# Changing a nanobody against an alphaproteobacterial thioredoxin

The target is thioredoxin from Alphaproteobacteria; the sequence shown may be one domain of it.

Target sequence: MSRRAAITGAALAAMATLAACSGAGGSTAAEGDIGIGAPEGAKVTVVEYASVTCGACAAWQASTYEAFKAKYITTNKIRFVFRELPTGPVDVAAAGFLTARCAGEDKYFDVVHEIMASQPELLGGGNPRTVLLRIANAAGLNEEQFTQCVSDPDNIAALETRVRQATEAGISGTPTFLVNGERIVGAPTLEALSTAIDAELAK

Starting nanobody, numbered sequentially along the chain: EVQLVESGGGLVQAGGSLRLSCVASGIVLRNLQYAWYRQPPGNERDWVATILFSRRTPADSVKGRFTVSRDNAKNTLYLQMNSLEPEDTATYYCWDVYVSIWGQGTLVTVSS

The predicted pose of the binder on its target:
Amino acid sequence: MSRRAAITGAALAAMATLAACSGAGGSTAAEGDIGIGAPEGAKVTVVEYASVTCGACAAWQASTYEAFKAKYITTNKIRFVFRELPTGPVDVAAAGFLTARCAGEDKYFDVVHEIMASQPELLGGGNPRTVLLRIANAAGLNEEQFTQCVSDPDNIAALETRVRQATEAGISGTPTFLVNGERIVGAPTLEALSTAIDAELAK
Amino acid sequence: EVQLVESGGGLVQAGGSLRLSCVASGIVLRNLQYAWYRQPPGNERDWVATILFSRRTPADSVKGRFTVSRDNAKNTLYLQMNSLEPEDTATYYCWDVYVSIWGQGTLVTVSS
Repeated sequence: MSRRAAITGAALAAMATLAACSGAGGSTAAEGDIGIGAPEGAKVTVVEYASVTCGACAAWQASTYEAFKAKYITTNKIRFVFRELPTGPVDVAAAGFLTARCAGEDKYFDVVHEIMASQPELLGGGNPRTVLLRIANAAGLNEEQFTQCVSDPDNIAALETRVRQATEAGISGTPTFLVNGERIVGAPTLEALSTAIDAELAK
Repeated sequence: EVQLVESGGGLVQAGGSLRLSCVASGIVLRNLQYAWYRQPPGNERDWVATILFSRRTPADSVKGRFTVSRDNAKNTLYLQMNSLEPEDTATYYCWDVYVSIWGQGTLVTVSS
């Protein structure tokens, strides 16, 4: 197959999303968003602003995420988007998010959730690199790929840009959920989150 | 081999100031993420501040008092500590995820 036979593959340049106007920070798509469930343009988009080092975020994931996923994401009723807002230790949070990004979009949510599930070891006074590397290895990154990923200036600058967009949108704490832009600060019960989502779905 | 060596600790009166240094060998500090941690006597290591590319984030307990910076020409990271309190007494470490081991640290003792 020659390279010239793929000239009409210029449509693949459209995969580079036109995120140039992504300053709003609400339920509107932003550059670098990774979403699951319904495709972009869904009637209801749920955004979670969170950190892999946030205890309340990990608790919500442990108690509520699987039921939420089964009810709304697996059924394609909503689009779910995670947005990074690192909490202290910020270097650990940043490295964790970069690891998730480098593992690929198809593994992003799994890696983020595994890091949150590992918080006792990750934050327990040892070497966070050991925990993050183990998770990276399980996601298919070897040590060289992991190190290159978390130390890459372009990856770090991109993460910083996404974090700045969250703070400019007025998000100051984690977790914070947006249901079509309506804020729920803190870790909602499935019932509270469902009430907000179902109201939007009914419109 | 990459090593981070901390210095600048010492005994200081409450309300005083110190500047800690962290010299990296084997790497250039530019455009990397770095952090300061501290370990108070008999306690676990706590995060103090991170520099992430151009963003500097202090922990809440030191916000407004401590500032992280770097001098790329000297391959050195700094922690400027002002308005020191006895609770800041600890061994201070610099670290990033690129470096796989902790160094010896530098002891800061704040007397009342």

Every structure and every binding outcome described here is a computer prediction, not a laboratory measurement.

## 1. Thr57Trp

Thr57 sits in CDR2 of the binder, where its small side chain rests against the target's Val90. This change replaces it with tryptophan.

Engagement of the target by the Thr57Trp variant is predicted to intensify by a large margin, and the design becomes the current lead. Trp57 keeps Val90 and adds the target's Pro86 and Val163. Nearby, the binder's Arg55 gains a hydrogen bond to Thr167. The likely reason is size: a broad aromatic side chain covers more of this nonpolar surface than threonine can.

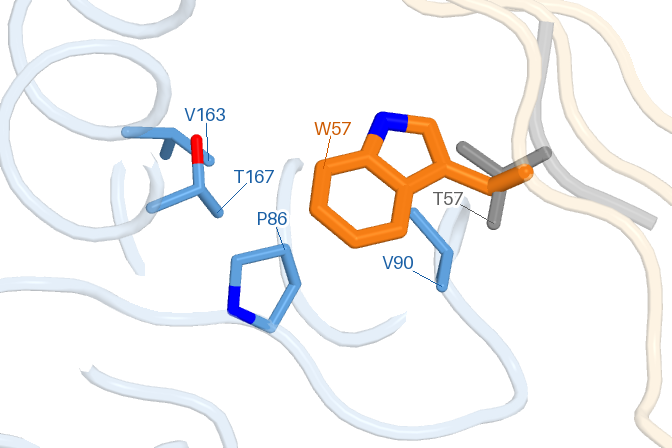
Thr57Trp, with the old side chain in gray, the new one in orange and the target's Pro86, Val90, Val163 and Thr167 in blue. In every panel, a dashed line is a polar contact in that particular model; the text follows the consensus of the predictions, so the two can differ.

## 2. Asn31Tyr/Phe53Lys

Two binder loops change together. Asn31, in CDR1, only grazes the target's Ile156. Phe53, in CDR2, lies against Ile156, Ala157 and Glu160.

Basically, Asn31Tyr/Phe53Lys is predicted to push binding sharply downward, so the current lead stays. The model settles on no trustworthy arrangement for this design, which leaves no new contacts to read. Lysine puts a charge where an aromatic ring had met Ile156 and Ala157, a plausible cause, but the pair was not separated and Asn31Tyr may share the blame.

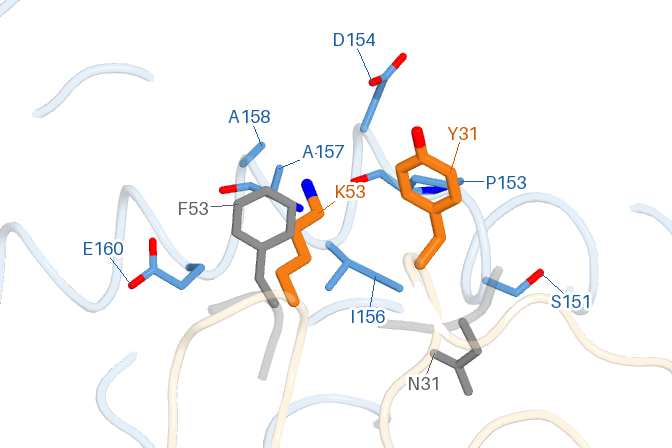
Asn31Tyr/Phe53Lys laid onto the earlier design's pose, near the target's Ile156, Ala157 and Glu160.

## 3. Val97Phe

Val97, in CDR3, nestles against the target's Ala95 and Pro128. Phenylalanine offers a larger nonpolar side chain at the same place.

If this binder is edited by Val97Phe, it is expected to bind the target about as strongly as before, and the change is not carried forward. Phe97 holds both original contacts and extends to Arg129, Leu132 and Phe146. Elsewhere, Tyr37 no longer rests on Asp91, and Thr50 loses its hydrogen bond to that residue's backbone. Those losses may offset the added nonpolar contact.

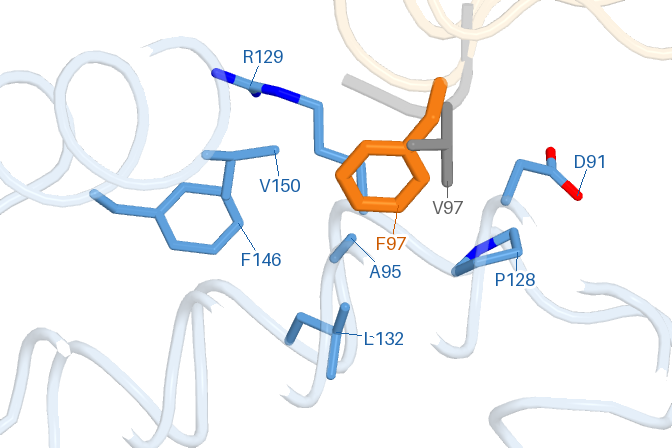
Val97Phe, with the target's Ala95, Pro128, Arg129, Leu132 and Phe146 among the residues drawn.

## 4. Tyr98Leu

Tyr98, also in CDR3, has its side chain against the target's Ala95 and Val150, while its backbone hydrogen-bonds to Arg129. Leucine removes the ring and the hydroxyl.

Engagement of the target by the Tyr98Leu variant is predicted to improve plainly, making this design the current lead. Leu98 sits against Thr147 and Val150, and the backbone bond to Arg129 now comes from neighboring Val97. A compact, wholly nonpolar side chain may suit this patch better than tyrosine, though contacts are both gained and lost and do not settle the matter.

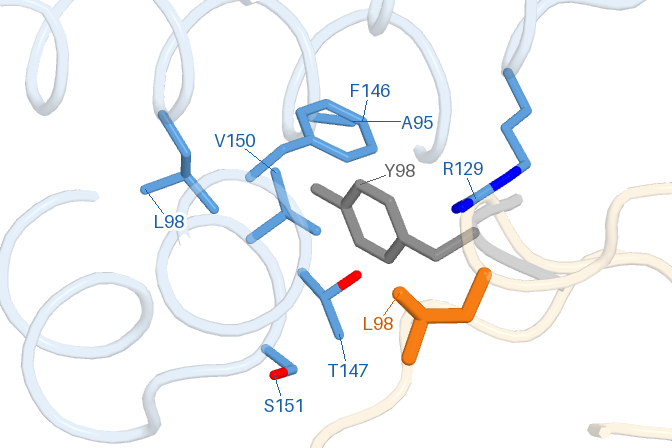
Tyr98Leu, beside the target's Ala95, Arg129, Thr147 and Val150.

## 5. Ala35Arg/Trp95Ala

Ala35, in CDR1, touches the target's Asp91. Trp95, in CDR3, covers Pro128 and Arg129. One position gains a long, charged side chain while the other loses a large aromatic one.

Basically, Ala35Arg/Trp95Ala is predicted to push binding far downward, and the current lead stands. No reliable arrangement emerges, so the new contacts are unknown. Losing the tryptophan's nonpolar surface could be costly, as could forcing arginine's bulk into alanine's place; this design cannot say which matters more.

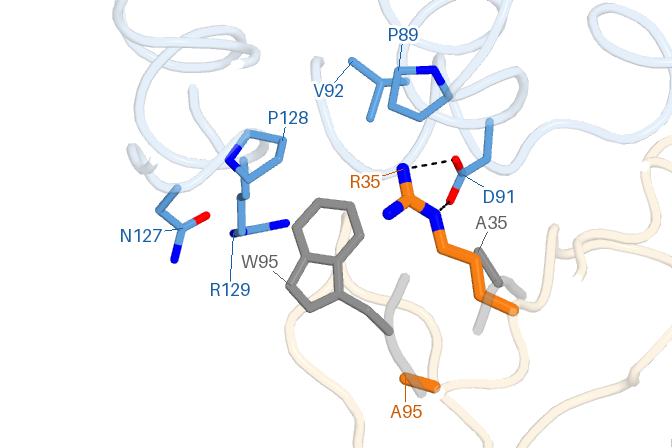
Ala35Arg/Trp95Ala, with the target's Asp91, Pro128 and Arg129 among the residues drawn.

## 6. Thr50Asn

Thr50, in CDR2, lies against the target's Val90 and Asp91 and hydrogen-bonds to Asp91. Asparagine is also polar, but slightly larger and without threonine's methyl group.

If this binder is edited by Thr50Asn, it is expected to bind the target less strongly, so the change is dropped. Asn50 makes only slight contact with Val90 and Asp91, and the hydrogen bond is gone. Being polar is apparently not enough here; the loss of both bond and close contact probably explains the decline.

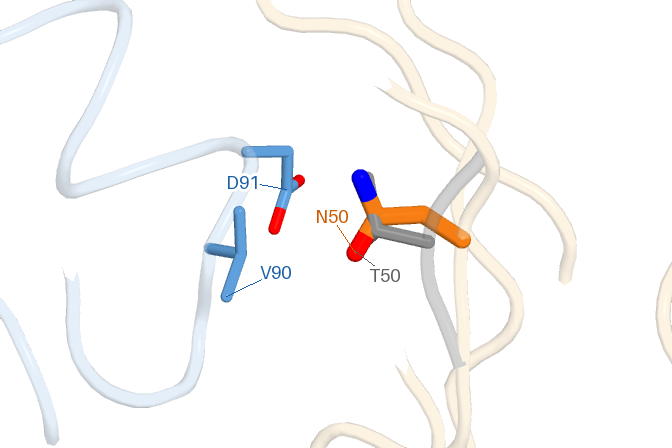
Thr50Asn, facing the target's Val90 and Asp91.

## 7. Arg56Thr/Ser100Gly

Arg56, in CDR2, has no lasting contact with the target. Ser100, in CDR3, hydrogen-bonds to Asn127 through its backbone, a bond that glycine can also make.

Engagement of the target by the Arg56Thr/Ser100Gly variant is predicted to strengthen plainly, and this design becomes the current lead. Thr56 still stands clear of the target, and Gly100 keeps the backbone bond. Elsewhere, Leu32 comes to rest on Pro153 and Ile156, and Thr50 regains a bond to the backbone of Asp91, while Val97 loses its contacts with Arg129. The contacts at the two changed positions do not explain the gain, and neither change can be credited alone.

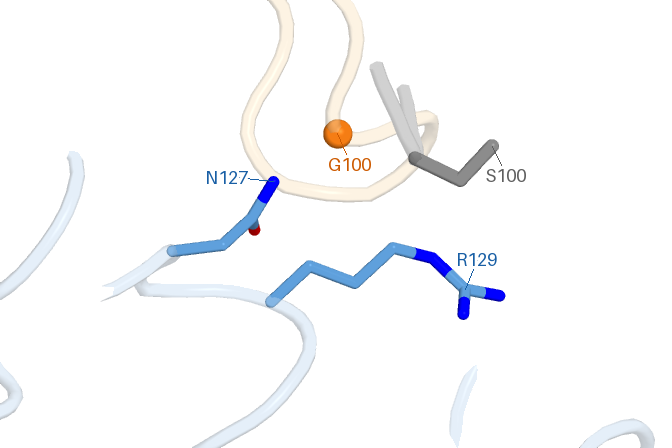
Ser100Gly, from the Arg56Thr/Ser100Gly design, near the target's Asn127 and Arg129.

## 8. Arg55Val

Arg55, in CDR2, makes no lasting contact with the target in the current lead. Valine removes its charge and much of its length.

Basically, Arg55Val is predicted to push binding downward, and it is not kept. Val55 just grazes the target's Glu160. Trp57 gains Val163 and Gln33 gains a bond to the backbone of Val150, but Leu52 leaves Ala94, and Phe53 leaves Leu159 and Val163. That lost nonpolar contact may be the cost.

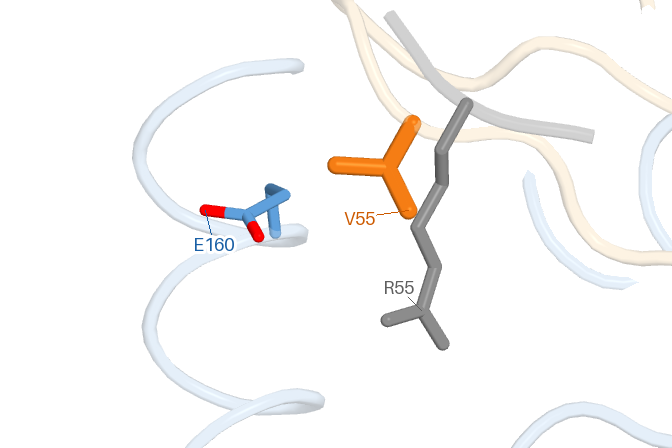
Arg55Val, with the target's Glu160.

## 9. Leu98Glu

Leu98 now lies against the target's Phe146, Val150 and Ser151, and its backbone hydrogen-bonds to Arg129. Glutamate places a negative charge at this position.

If this binder is edited by Leu98Glu, it is expected to bind the target far less strongly, and the current lead remains. The model gives no dependable arrangement. The likely problem is a charged side chain facing a largely nonpolar patch, with Arg129 nearby evidently not compensating.

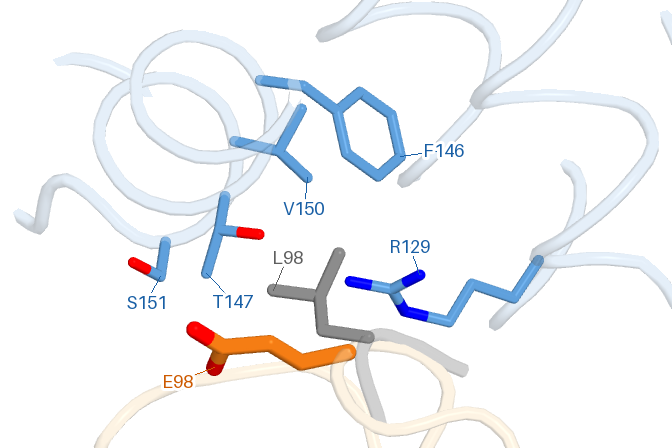
Leu98Glu laid onto the earlier design's pose, near the target's Arg129, Phe146, Val150 and Ser151.

## 10. Val99Ser

Val99, in CDR3, has only a glancing contact with the target's Arg129. Serine is smaller and polar.

Engagement of the target by the Val99Ser variant is predicted to persist nearly unchanged, so the lead is not replaced. Ser99 makes the same glancing contact. Leu32 loses Pro153 and Leu98 loses Phe146, without a clear predicted penalty. The position probably matters little because it meets so little of the target.

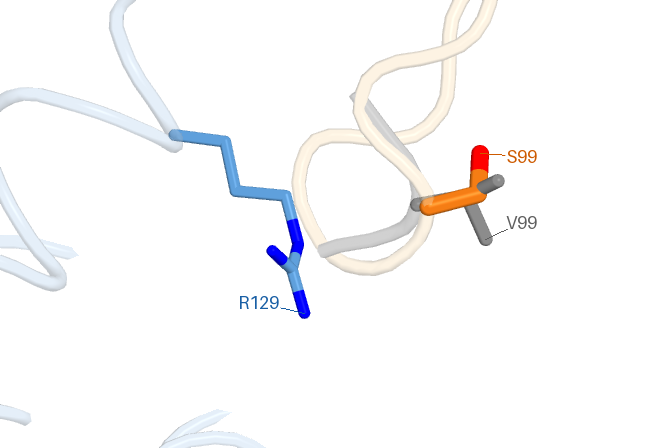
Val99Ser, beside the target's Arg129.

## 11. Arg30Pro/Arg55Val

Arg30, in CDR1, and Arg55, in CDR2, both lack lasting target contacts. Together, these changes remove two positive charges.

Basically, Arg30Pro/Arg55Val is predicted to push binding nowhere much, and neither change is carried forward. Pro30 lightly meets the target's Ser151, while Val55 meets nothing. Leu52 gains Val90 and Val97 gains Val92, but Leu32 gives up Pro153 and Ile156. This exchange may explain the near-even result.

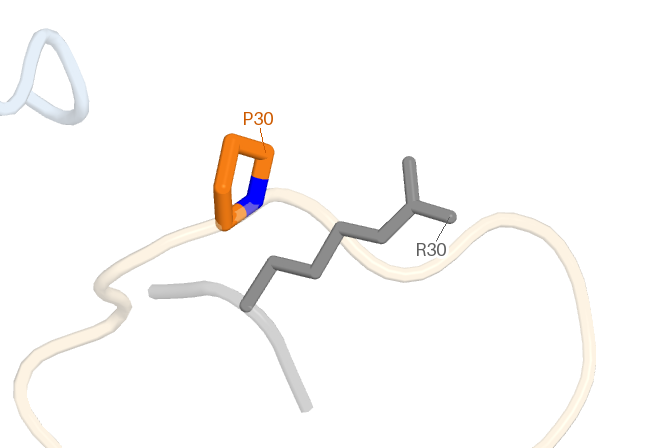
Arg30Pro, from the Arg30Pro/Arg55Val design, with no target residue close enough to be drawn.

## 12. Leu32Ile

Leu32, in CDR1, rests on the target's Pro153 and Ile156. Isoleucine has the same composition in a different shape.

If this binder is edited by Leu32Ile, it is expected to bind the target about as strongly, and the current lead stays. Ile32 keeps Ile156 but not Pro153, while Leu52 gains Val90. The similar size and nonpolar character of the two side chains fit the small effect.

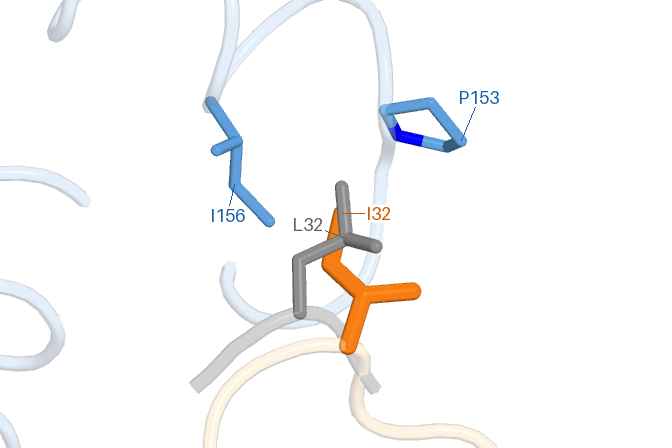
Leu32Ile, against the target's Pro153 and Ile156.

## 13. Gln33Val/Phe53Tyr

Gln33, in CDR1, lightly meets the target's Asp91, Ala94, Ala95, Leu98 and Val150. Phe53, in CDR2, sits among Ile156, Leu159, Glu160 and Val163.

Engagement of the target by the Gln33Val/Phe53Tyr variant is predicted to hold roughly steady, and the pair is set aside. Val33 rests on Asp91 and Ile156. Tyr53 keeps Ile156 and Glu160 and adds Ala157, but loses Leu159 and Val163. Tyrosine's retained aromatic ring may help preserve binding, though the pair could hide opposing effects.

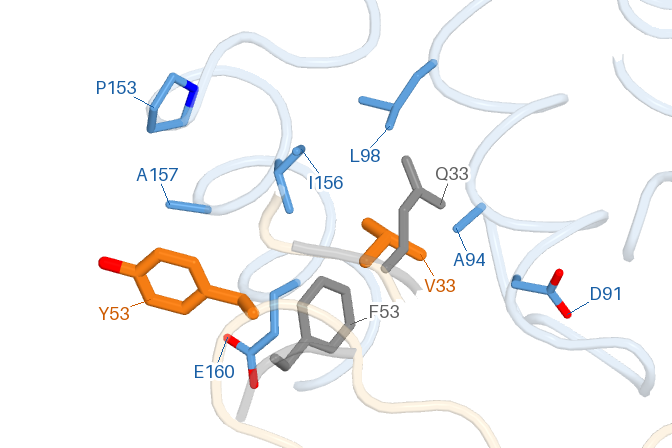
Gln33Val/Phe53Tyr, with the target's Asp91, Ile156, Ala157 and Glu160 among the residues drawn.

## 14. Ser54Lys

Ser54, in CDR2, has no lasting contact with the target. Lysine adds length and a positive charge.

Basically, Ser54Lys is predicted to push binding neither up nor down to any clear degree, so the lead is retained. Lys54 finds no lasting contact either, which fits the flat result.

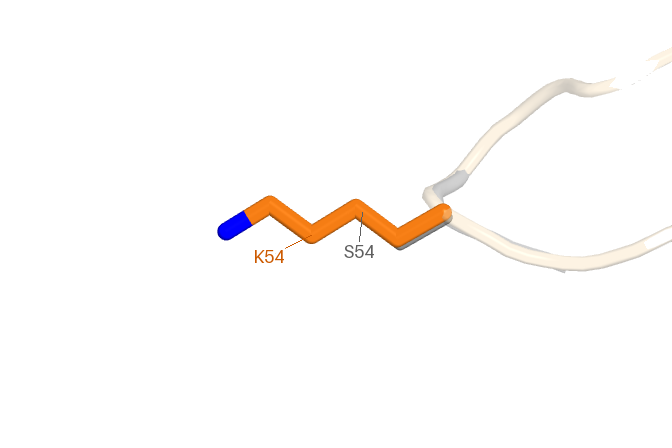
Ser54Lys, with no target residue close enough to be drawn.

## 15. Thr50Pro

Thr50 rests on the target's Val90 and Asp91, with hydrogen bonds to both the side chain and the backbone of Asp91. Proline's side chain cannot form such bonds.

If this binder is edited by Thr50Pro, it is expected to bind the target less strongly, and the change is rejected. Pro50 still lies against Val90 and Asp91, but both hydrogen bonds disappear. Leu32 also loses Pro153 and Ile156, and Ala35 loses Asp91. The missing bonds are a likely part of the cost.

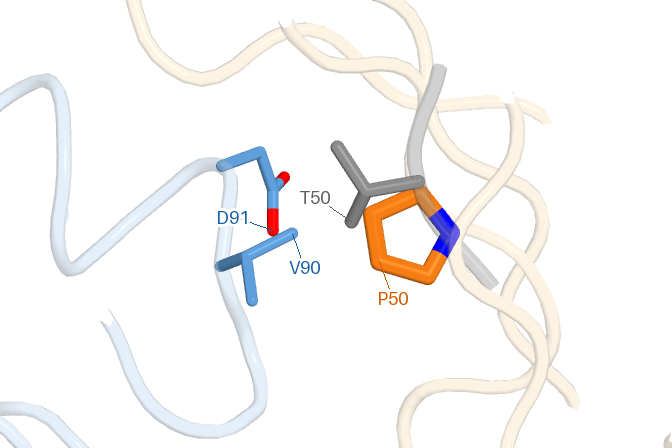
Thr50Pro, facing the target's Val90 and Asp91.

## The best design and what this target wants

The overall best is the Arg56Thr/Ser100Gly design, which also carries Thr57Trp and Tyr98Leu. It is predicted to bind far better than the starting nanobody.

Final nanobody: EVQLVESGGGLVQAGGSLRLSCVASGIVLRNLQYAWYRQPPGNERDWVATILFSRTWPADSVKGRFTVSRDNAKNTLYLQMNSLEPEDTATYYCWDVLVGIWGQGTLVTVSS

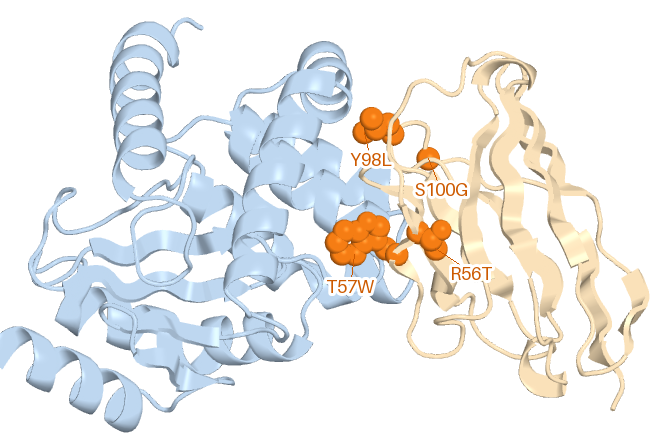
The whole final complex, with the target in pale blue, the binder in pale orange and the side chains that differ from the start as orange spheres.

The predictions favor a largely nonpolar binding surface anchored by a few specific hydrogen bonds. At binder position 57, they favor a large aromatic side chain against the target's Pro86 and Val90. At 98, they favor leucine over tyrosine and strongly disfavor glutamate beside Phe146 and Val150.

Position 50 calls for threonine, which combines close contact with hydrogen bonding to Asp91; asparagine and proline both fare worse. At 53, an aromatic side chain looks suitable near Ile156, while lysine is suspect, though both alternatives were tested only in pairs. Position 32 accepts leucine or isoleucine, and 97 accepts valine or phenylalanine. Keeping Ala35 and Trp95 is prudent, although their joint replacement does not show which one matters more.

Gly100 preserves a backbone bond to Asn127, but its benefit cannot be separated from that of Thr56. Positions 54 and 99 seem tolerant of the changes tried. Arg55Val is less settled: it is worse alone, yet about even alongside Arg30Pro. Above all, the predictions advise against placing charge in the nonpolar patch around position 98 or giving up the Asp91 hydrogen bonds at position 50.